Scientist: The target is small ribosomal subunit protein uS11: MVKKVKKEKKYVAVGNAYVTTSFNNTKITITDTNGNVIAWCSSGINKFKGAKKSTPFAAQTNAEIACKKARDFGLKNIIYLYIKGPGAGKESAARVISQYFKVQYIKEITPVPHNGCRPRKKRRV

The starting design is a 64-residue minibinder: PPFPKSPAEHRRLLRRYKREGESIAHLIMEPREPISLEMVLALSRVAREEGALSTEFPLPPGSQ

A model of the two together, with the target as the first chain:
């Protein structure tokens, strides 16, 4: 008896998501639990949209693209959703990711400038 | 300490911790009830404004 061989993509049910924003760039990266990237999207792909280059809209679009790619791997759960960087796009991307997948932890990290972190005590009474 | 029910309550709690000498640099926020994403983002925003470096939210089932 010959078994039917199905050509299936690698299946990844659980993973992590990373939303990294900067000035006009929102990068969405989705990995498996071992850190292997299964899907990503960044604002550079959609740079030529002349009508709307707003970070929130681009971030939503990038997140949708990355999430759709990750769903092709069978992704259902995100253990950690990491959010890093300034700007309004991170909230939009987080909403999309939370709509596509079940998220267990959300971790937001405030950006700390490498050489711009001044001592907090510049003013004294 | 009870989980804050609003951004304003969270700010008052963090300010109290600072007055008492507690570190708020890394916050683990453990809601006992399902919590909306908008509330998570609002509480994180307040924490950042008060000087926290990171916030982490374990999400109860039903939070989405």
């Amino acid at each position: 008896m010959v078994k039917k061989v199905k050509k299936e993509k690698k299946y990844v049910a659980v993973g992590n998501a990373y939303v990294t924003t900067s000035f006009n760039n929102t990068k969405i990266t989705i990995t498996d639990t071992n850190g292997n990237v299964i899907a990503w999207c960044s604002s550079g792909i959609n740079k030529f949209k002349g009508a709307k280059k707003s970070t929130p809209f681009a971030a939503q679009t990038n997140a949708e693209i990355a999430c759709k790619k990750a769903r092709d791997f069978g992704l259902k759960n995100i253990i950690y959703l990491y959010i890093k960087g300034p700007g309004a796009g991170k909230e939009s991307a987080a909403r999309v990711i939370s709509q596509y997948f079940k998220v267990q932890y959300i971790k937001e990290i405030t950006p700390v400038p490498h050489n711009g972190c001044r001592p907090r005590k510049k003013r004294r009474v | 300490p009870p989980f804050p029910k609003s951004p304003a309550e969270h700010r008052r709690l963090l300010r109290r911790y600072k007055r008492e000498g507690e570190s708020i640099a890394h916050l683990i926020m453990e809601p006992r009830e399902p919590i909306s994403l908008e509330m998570v983002l609002a509480l994180s925003r307040v924490a950042r404004e008060e000087g926290a470096l990171s916030t982490e939210f374990p999400l109860p089932p039903g939070s989405q």

What is the site like?

Colleague: It spans a target helix bearing Glu91, Ala94 and Arg95, a strand running from Tyr105 to Ile109, and a basic tail ending at Val125. The starting design has no reliable placement on the target. Every structure and outcome here is computed, and none is measured.

Scientist: Do Glu38Asp, Leu41Phe and Leu53Thr give the target a stronger partner than the starting design?

Colleague: Yes, a far stronger one in the prediction. In the binder's second helix, Asp38 forms a salt bridge with target Arg95, and Phe41 rests against target Glu91 and Ala94. Loop residue Thr53 makes a backbone hydrogen bond with target Thr110. The changes share the credit, and this becomes the best design so far.

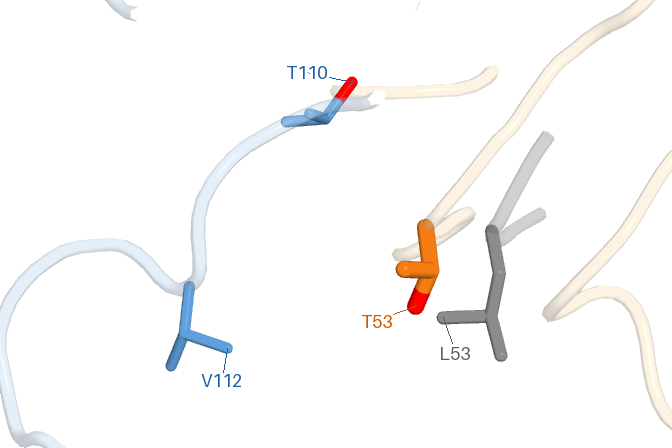
Leu53Thr near target Thr110 and Val112, with the old side chain gray, the new one orange and target residues blue. Each close-up shows one of several predicted models, with close polar atoms joined by dashes; a bond that most other predictions lack is treated as absent in the text.

Scientist: Could Met39Leu and Thr55Val cost the binder some of its grip?

Colleague: No, the predicted grip tightens, and both are kept. Helix position 39 has no lasting target contact either way, and strand position 55 retains its backbone bond to target Glu108. Binder Ser54 leaves target Ile109, but binder Arg48 now meets Glu108, and binder Glu56 reaches target Tyr80 and Tyr105. The strand may simply sit better.

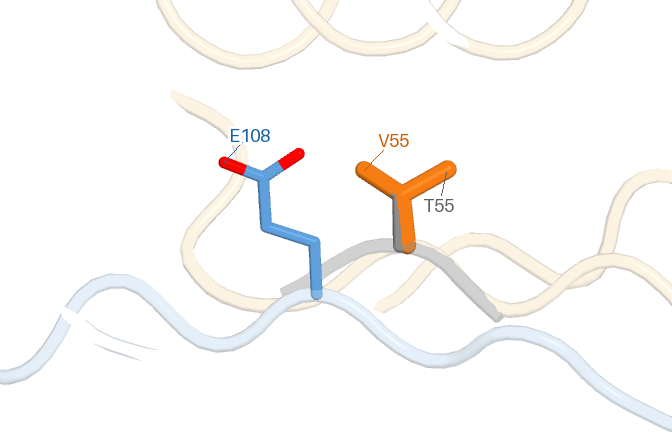
Thr55Val beside target Glu108.

Scientist: I'm deciding whether to order the mutant with Val55Asn and Pro58Val. Does it bind better or worse than the best design so far?

Colleague: Much worse, as modelled. These strand positions still contact target Glu108 and Tyr105, respectively, but the contacts just gained by binder Arg48 and Glu56 disappear. Asparagine favors strands less than valine, which may contribute.

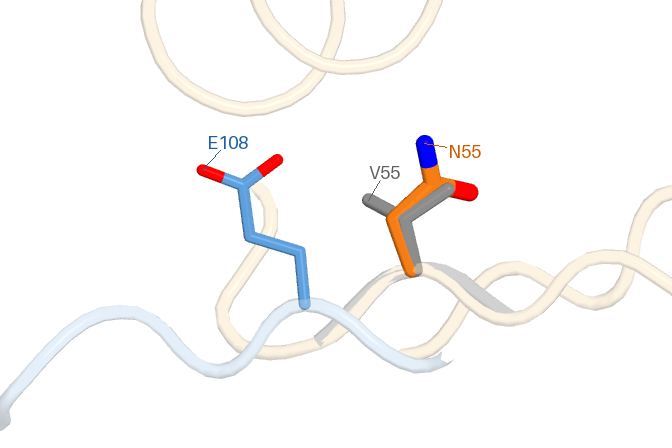
Val55Asn beside target Glu108, with the old binder laid onto the new pose.

Scientist: Is the mutant with Arg45Tyr and Leu59Ser likely to gain or lose affinity?

Colleague: It is predicted to lose a great deal, with no dependable pose left. Helix residue Arg45 pairs with target Glu91, while loop residue Leu59 lies against target Val103, Gln104 and Ile106. Tyrosine lacks the charge and serine the hydrophobic bulk, so either could be responsible.

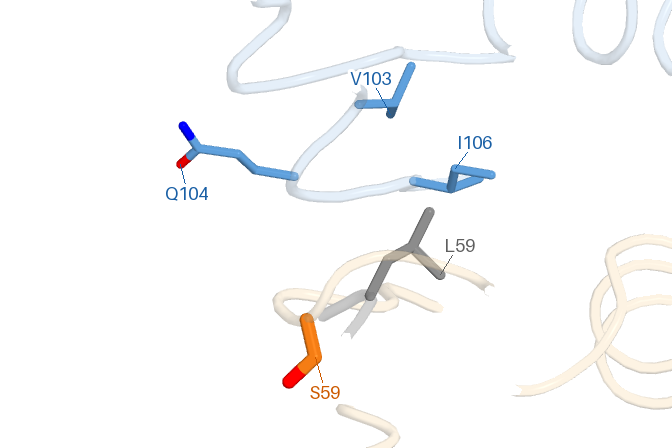
Leu59Ser laid onto the earlier pose, near target Val103, Gln104 and Ile106.

Scientist: Might His10Leu, Asp38Glu and Thr53Leu make it bind more poorly?

Colleague: No, predicted binding is similar, and the best design so far stays. Position 10, in the first helix, remains out of steady contact, and position 53 keeps its backbone bond. Glu38 only grazes target Arg95, but binder Ile28 and Phe41 pick up target Arg124 and Ile83, respectively, perhaps offsetting the lost salt bridge.

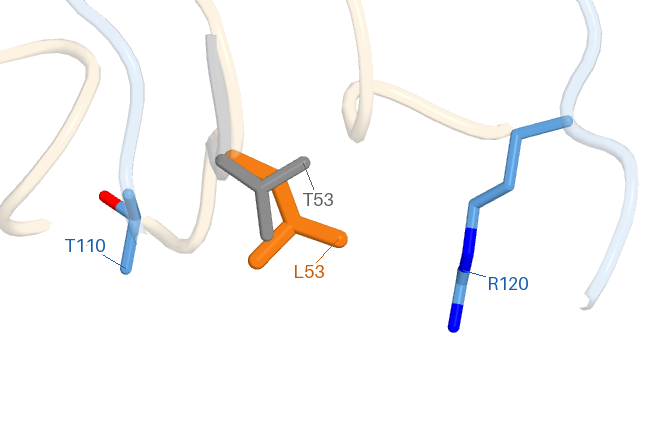
Thr53Leu near target Thr110 and Arg120, with the old binder laid onto the new pose.

Scientist: Would Asp38Glu, Val55Lys and Glu56Trp make a stronger partner?

Colleague: No, a far weaker one is predicted, and its placement is uncertain. Binder Glu56 hydrogen-bonds to target Tyr80 and lies against Tyr105 and Lys107, a setting that plausibly suits an acid better than a bulky ring. Asp38Glu is tolerated in another combination, so suspicion falls mainly on the two strand changes.

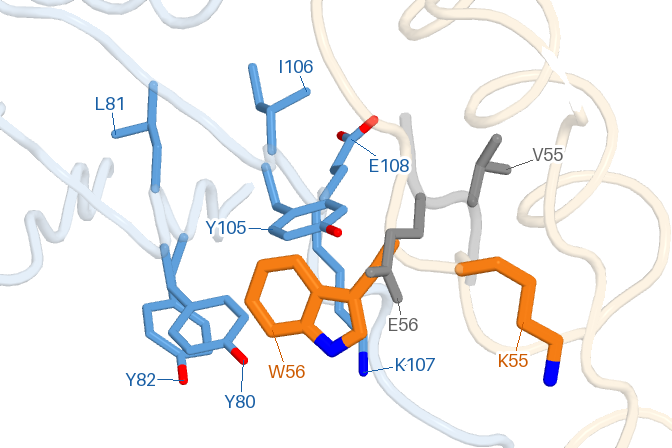
Glu56Trp and Val55Lys near target Tyr80, Tyr105, Lys107 and Glu108.

Scientist: Could Ala42Arg and Ser44Met loosen the grip?

Colleague: Yes, the modelled grip loosens. Helix position 42 has no steady contact before or after. Met44 trades serine's hydrogen bond to target Glu108 for packing against Ile106 and Glu108. Binder Phe57 gains contact with Ile106, but binder Arg48 loses Glu108. That acid seems to prefer polar neighbors.

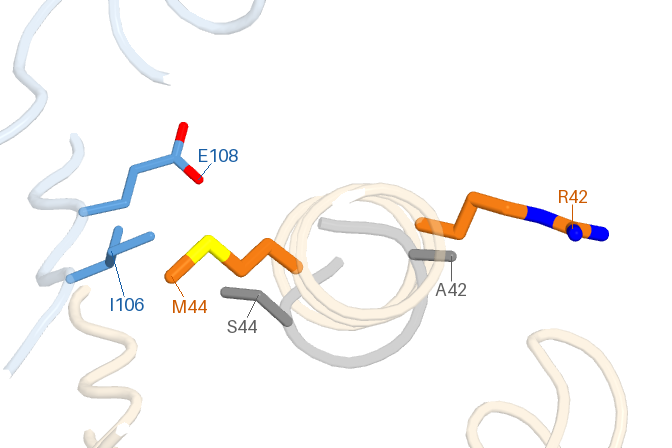
Ser44Met and Ala42Arg near target Ile106 and Glu108.

Scientist: If I order the mutant with Leu37Asp and Pro58Val, should I expect better or worse binding?

Colleague: Expect far worse, with no convincing pose. Helix residue Leu37 leans on target Arg95, and Pro58 on target Tyr105. An acid near arginine sounds attractive, but leucine may be covering its hydrocarbon stem, which aspartate does poorly. Pro58Val could also be to blame.

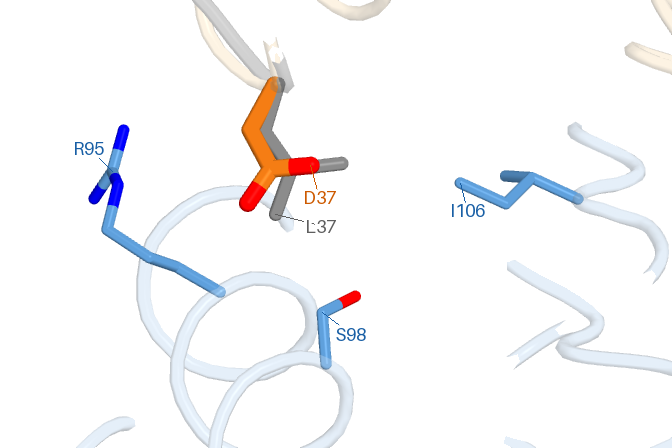
Leu37Asp near target Arg95, Ser98 and Ile106.

Scientist: How would you assess affinity with Asp38Glu, Glu56Gly and Gly62Asp?

Colleague: A large loss is predicted. Glu38 fails to hold target Arg95, and loop position 62 makes no steady contact either way. Gly56 loses the hydrogen bond to target Tyr80 and only brushes Tyr105, Ile106 and Lys107, while binder Arg48 leaves target Glu108. Glycine's flexibility may also unsettle the strand.

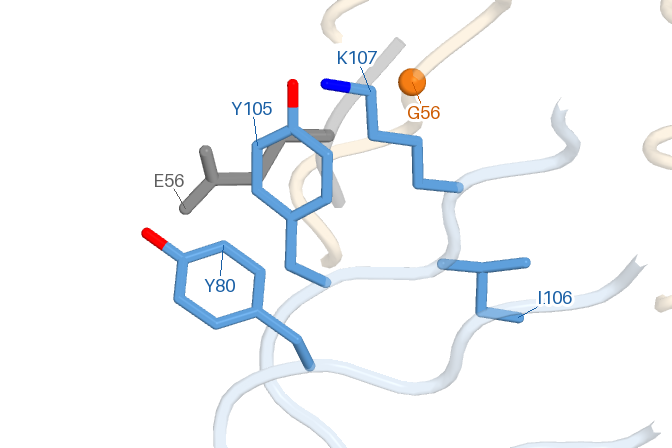
Glu56Gly near target Tyr80, Tyr105, Ile106 and Lys107.

Scientist: Might the mutant with Phe41Tyr and Pro58Met be expected to bind more poorly?

Colleague: Yes, far poorer binding is expected. Tyr41 keeps target Glu91 and Ala94 and adds Ile83, while Met58 still meets target Tyr105. Those contacts don't explain the drop, though burying tyrosine's hydroxyl could be costly.

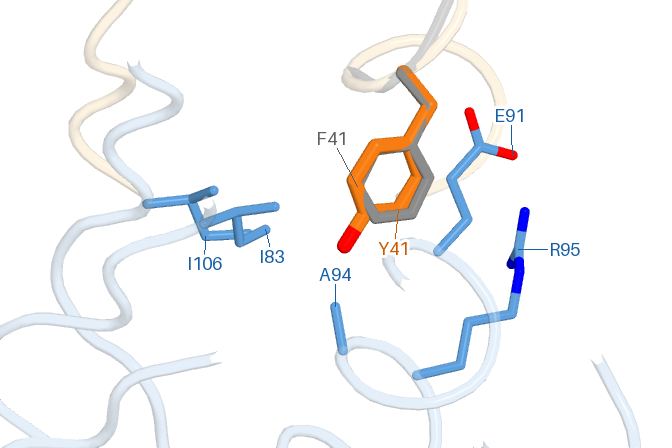
Phe41Tyr near target Ile83, Glu91, Ala94, Arg95 and Ile106.

Scientist: Could you check whether Leu37Glu, Phe41Asn and Glu56Arg give a stronger partner?

Colleague: The prediction is a much weaker one, without a settled pose. Two hydrophobic side chains facing the target helix turn polar, and position 56 becomes positive beside target Lys107. Any of these could hurt.

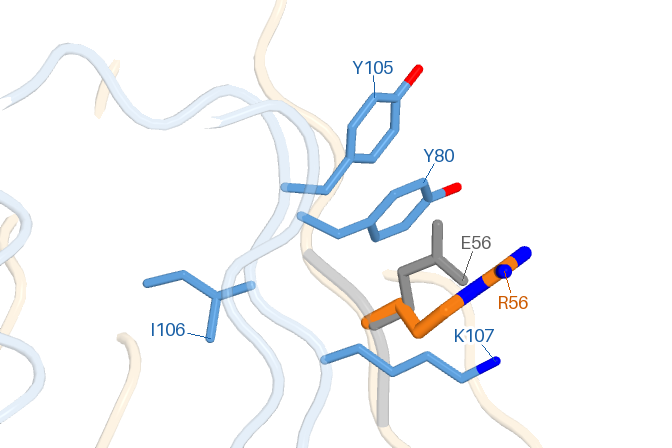
Glu56Arg laid onto the earlier pose, near target Tyr80, Tyr105, Ile106 and Lys107.

Scientist: Could Leu37Glu, Arg45Met and Pro58Phe cost it some grip?

Colleague: Yes, the computed grip loosens sharply, and the pose becomes unreliable. Met45 cannot replace arginine's salt bridge to target Glu91, Glu37 puts charge where leucine meets target Arg95, and Phe58 adds bulk by target Tyr105. Their effects can't be separated.

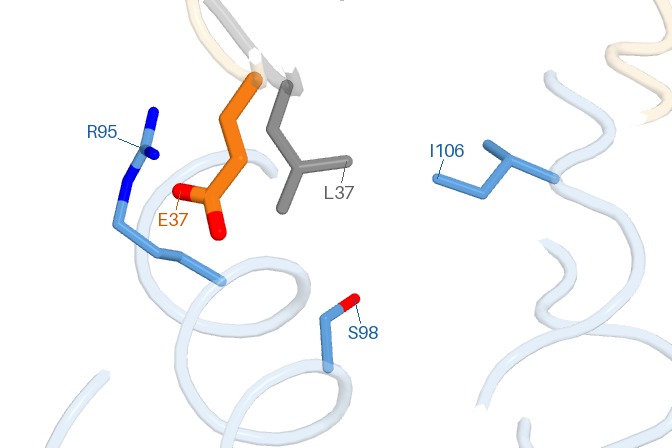
Leu37Glu laid onto the earlier pose, near target Arg95, Ser98 and Ile106.

Scientist: Suppose I order Val40Ile with Phe41Tyr. Better or worse?

Colleague: Predicted binding is much worse, with no trustworthy placement. Helix residue Val40 only skims target Ile106, and isoleucine adds just one carbon. Tyr41 has now appeared in two sharply weaker mutants, which casts suspicion on its hydroxyl without isolating it.

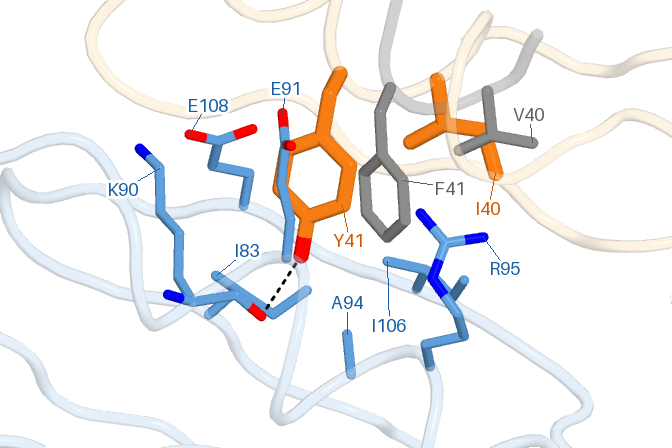
Phe41Tyr and Val40Ile near target Ile83, Glu91, Ala94 and Ile106.

Scientist: Are Phe41Ala and Leu59Ala likely to raise or lower affinity?

Colleague: They are predicted to lower it greatly, leaving no clear pose. Alanine probably cannot fill the space Phe41 occupies by target Ala94, or the space Leu59 occupies by target Val103 and Ile106.

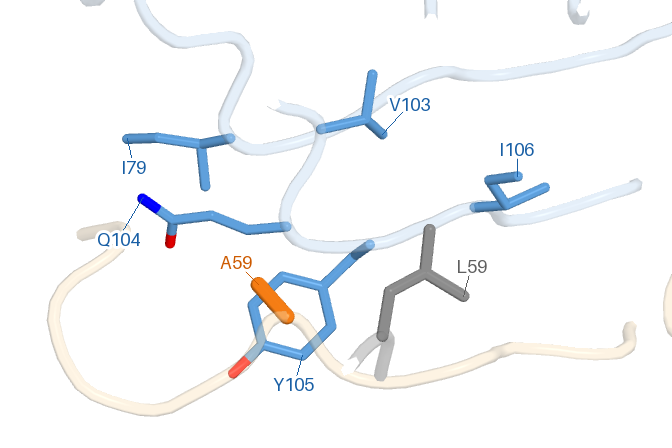
Leu59Ala laid onto the earlier pose, near target Ile79, Val103, Gln104 and Ile106.

Scientist: Might Ser6Asn, Glu20Arg and Thr53Leu lead to poorer binding?

Colleague: No, binding is expected to improve, and all three carry forward. Loop position 6 and first-helix position 20 have no steady target contact in either form. Leu53 makes the same backbone bond to target Thr110 as threonine, so the contacts leave this gain unexplained.

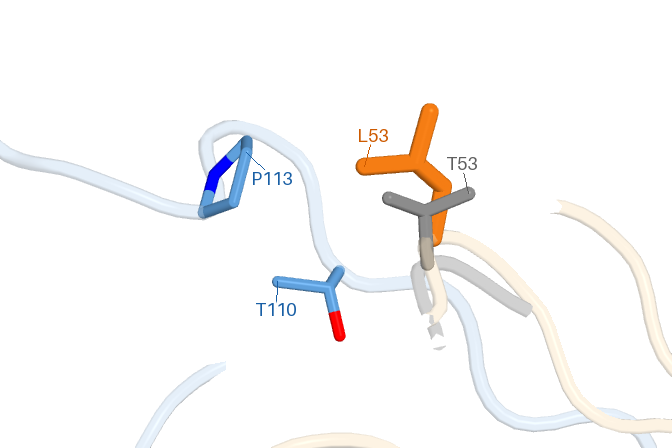
Thr53Leu near target Thr110 and Pro113.

Scientist: Do Asp38Phe, Phe41Trp and Leu59Asn offer a stronger partner than that new best design?

Colleague: No, a far weaker one is predicted, with an uncertain pose. Phe38 cannot form a salt bridge with target Arg95, Trp41 may crowd the target helix, and Asn59 brings a polar group to a hydrophobic patch.

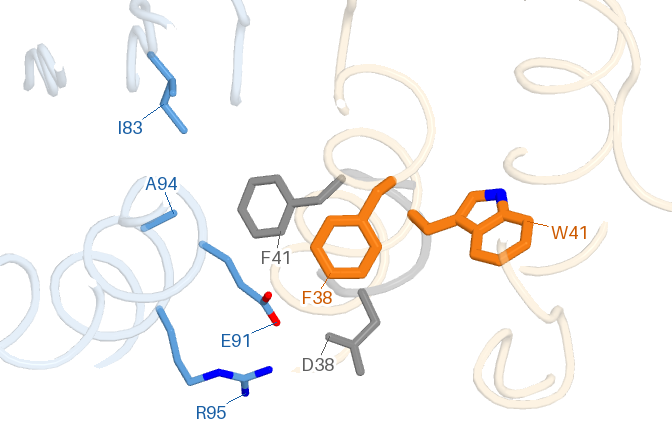
Phe41Trp and Asp38Phe near target Ile83, Glu91, Ala94 and Arg95.

Scientist: Could Ile28Phe and Pro58Glu cost the binder any grip?

Colleague: No, the predicted grip tightens, and both are kept. In the binder's first strand, Ile28 has no steady contact, whereas Phe28 lies against target Tyr105 and Arg124 and makes backbone bonds with Arg123 and Val125. Glu58 still meets Tyr105, so proline is not essential there. Engaging the tail plausibly explains the gain, though neither change is tested alone.

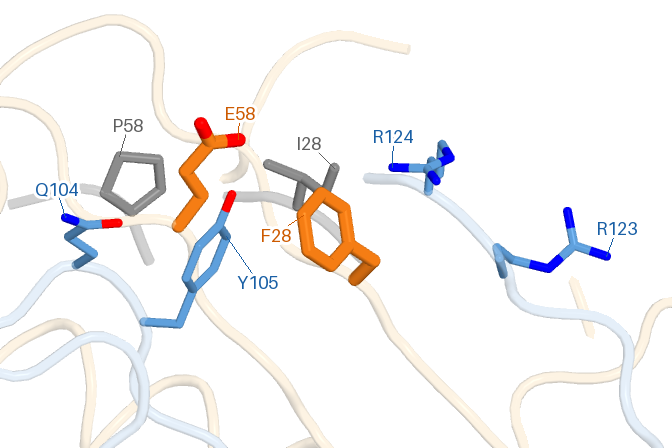
Ile28Phe and Pro58Glu near target Gln104, Tyr105, Arg123 and Arg124.

Scientist: Which design comes out best overall?

Colleague: That mutant, which has a confidently modelled interface and is predicted to bind far better than the start: PPFPKNPAEHRRLLRRYKRRGESIAHLFMEPREPISLDLVFALSRVAREEGALSVEFELPPGSQ

It carries Ser6Asn, Glu20Arg, Ile28Phe, Glu38Asp, Met39Leu, Leu41Phe, Thr55Val and Pro58Glu, with position 53 back to leucine.

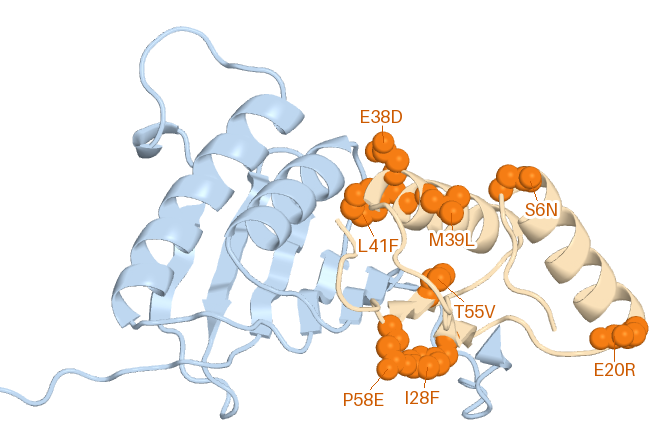
The final complex, with the target pale blue, the binder pale orange and side chains that differ from the start as orange spheres.

Scientist: So what does this target want from a binder?

Colleague: The predictions favor backbone pairing in two places: binder residues 53 to 59 along target Gln104 to Thr110, and binder His26, Phe28 and Glu30 along the target's tail. They favor hydrophobic side chains at binder positions 37 and 59, and phenylalanine at 28 and 41.

Around these go complementary polar groups: binder Asp38 for target Arg95, Glu56 for target Tyr80 and Lys107, Ser44 and Arg48 for target Glu108, and Glu22 and Glu30 for the tail's arginines.

Most changes come in combination, so single-residue lessons are tentative. Still, the predictions argue against acids at binder position 37, replacing Phe41, Arg45 or Glu56, small or polar residues at 59, and asparagine or lysine at 55.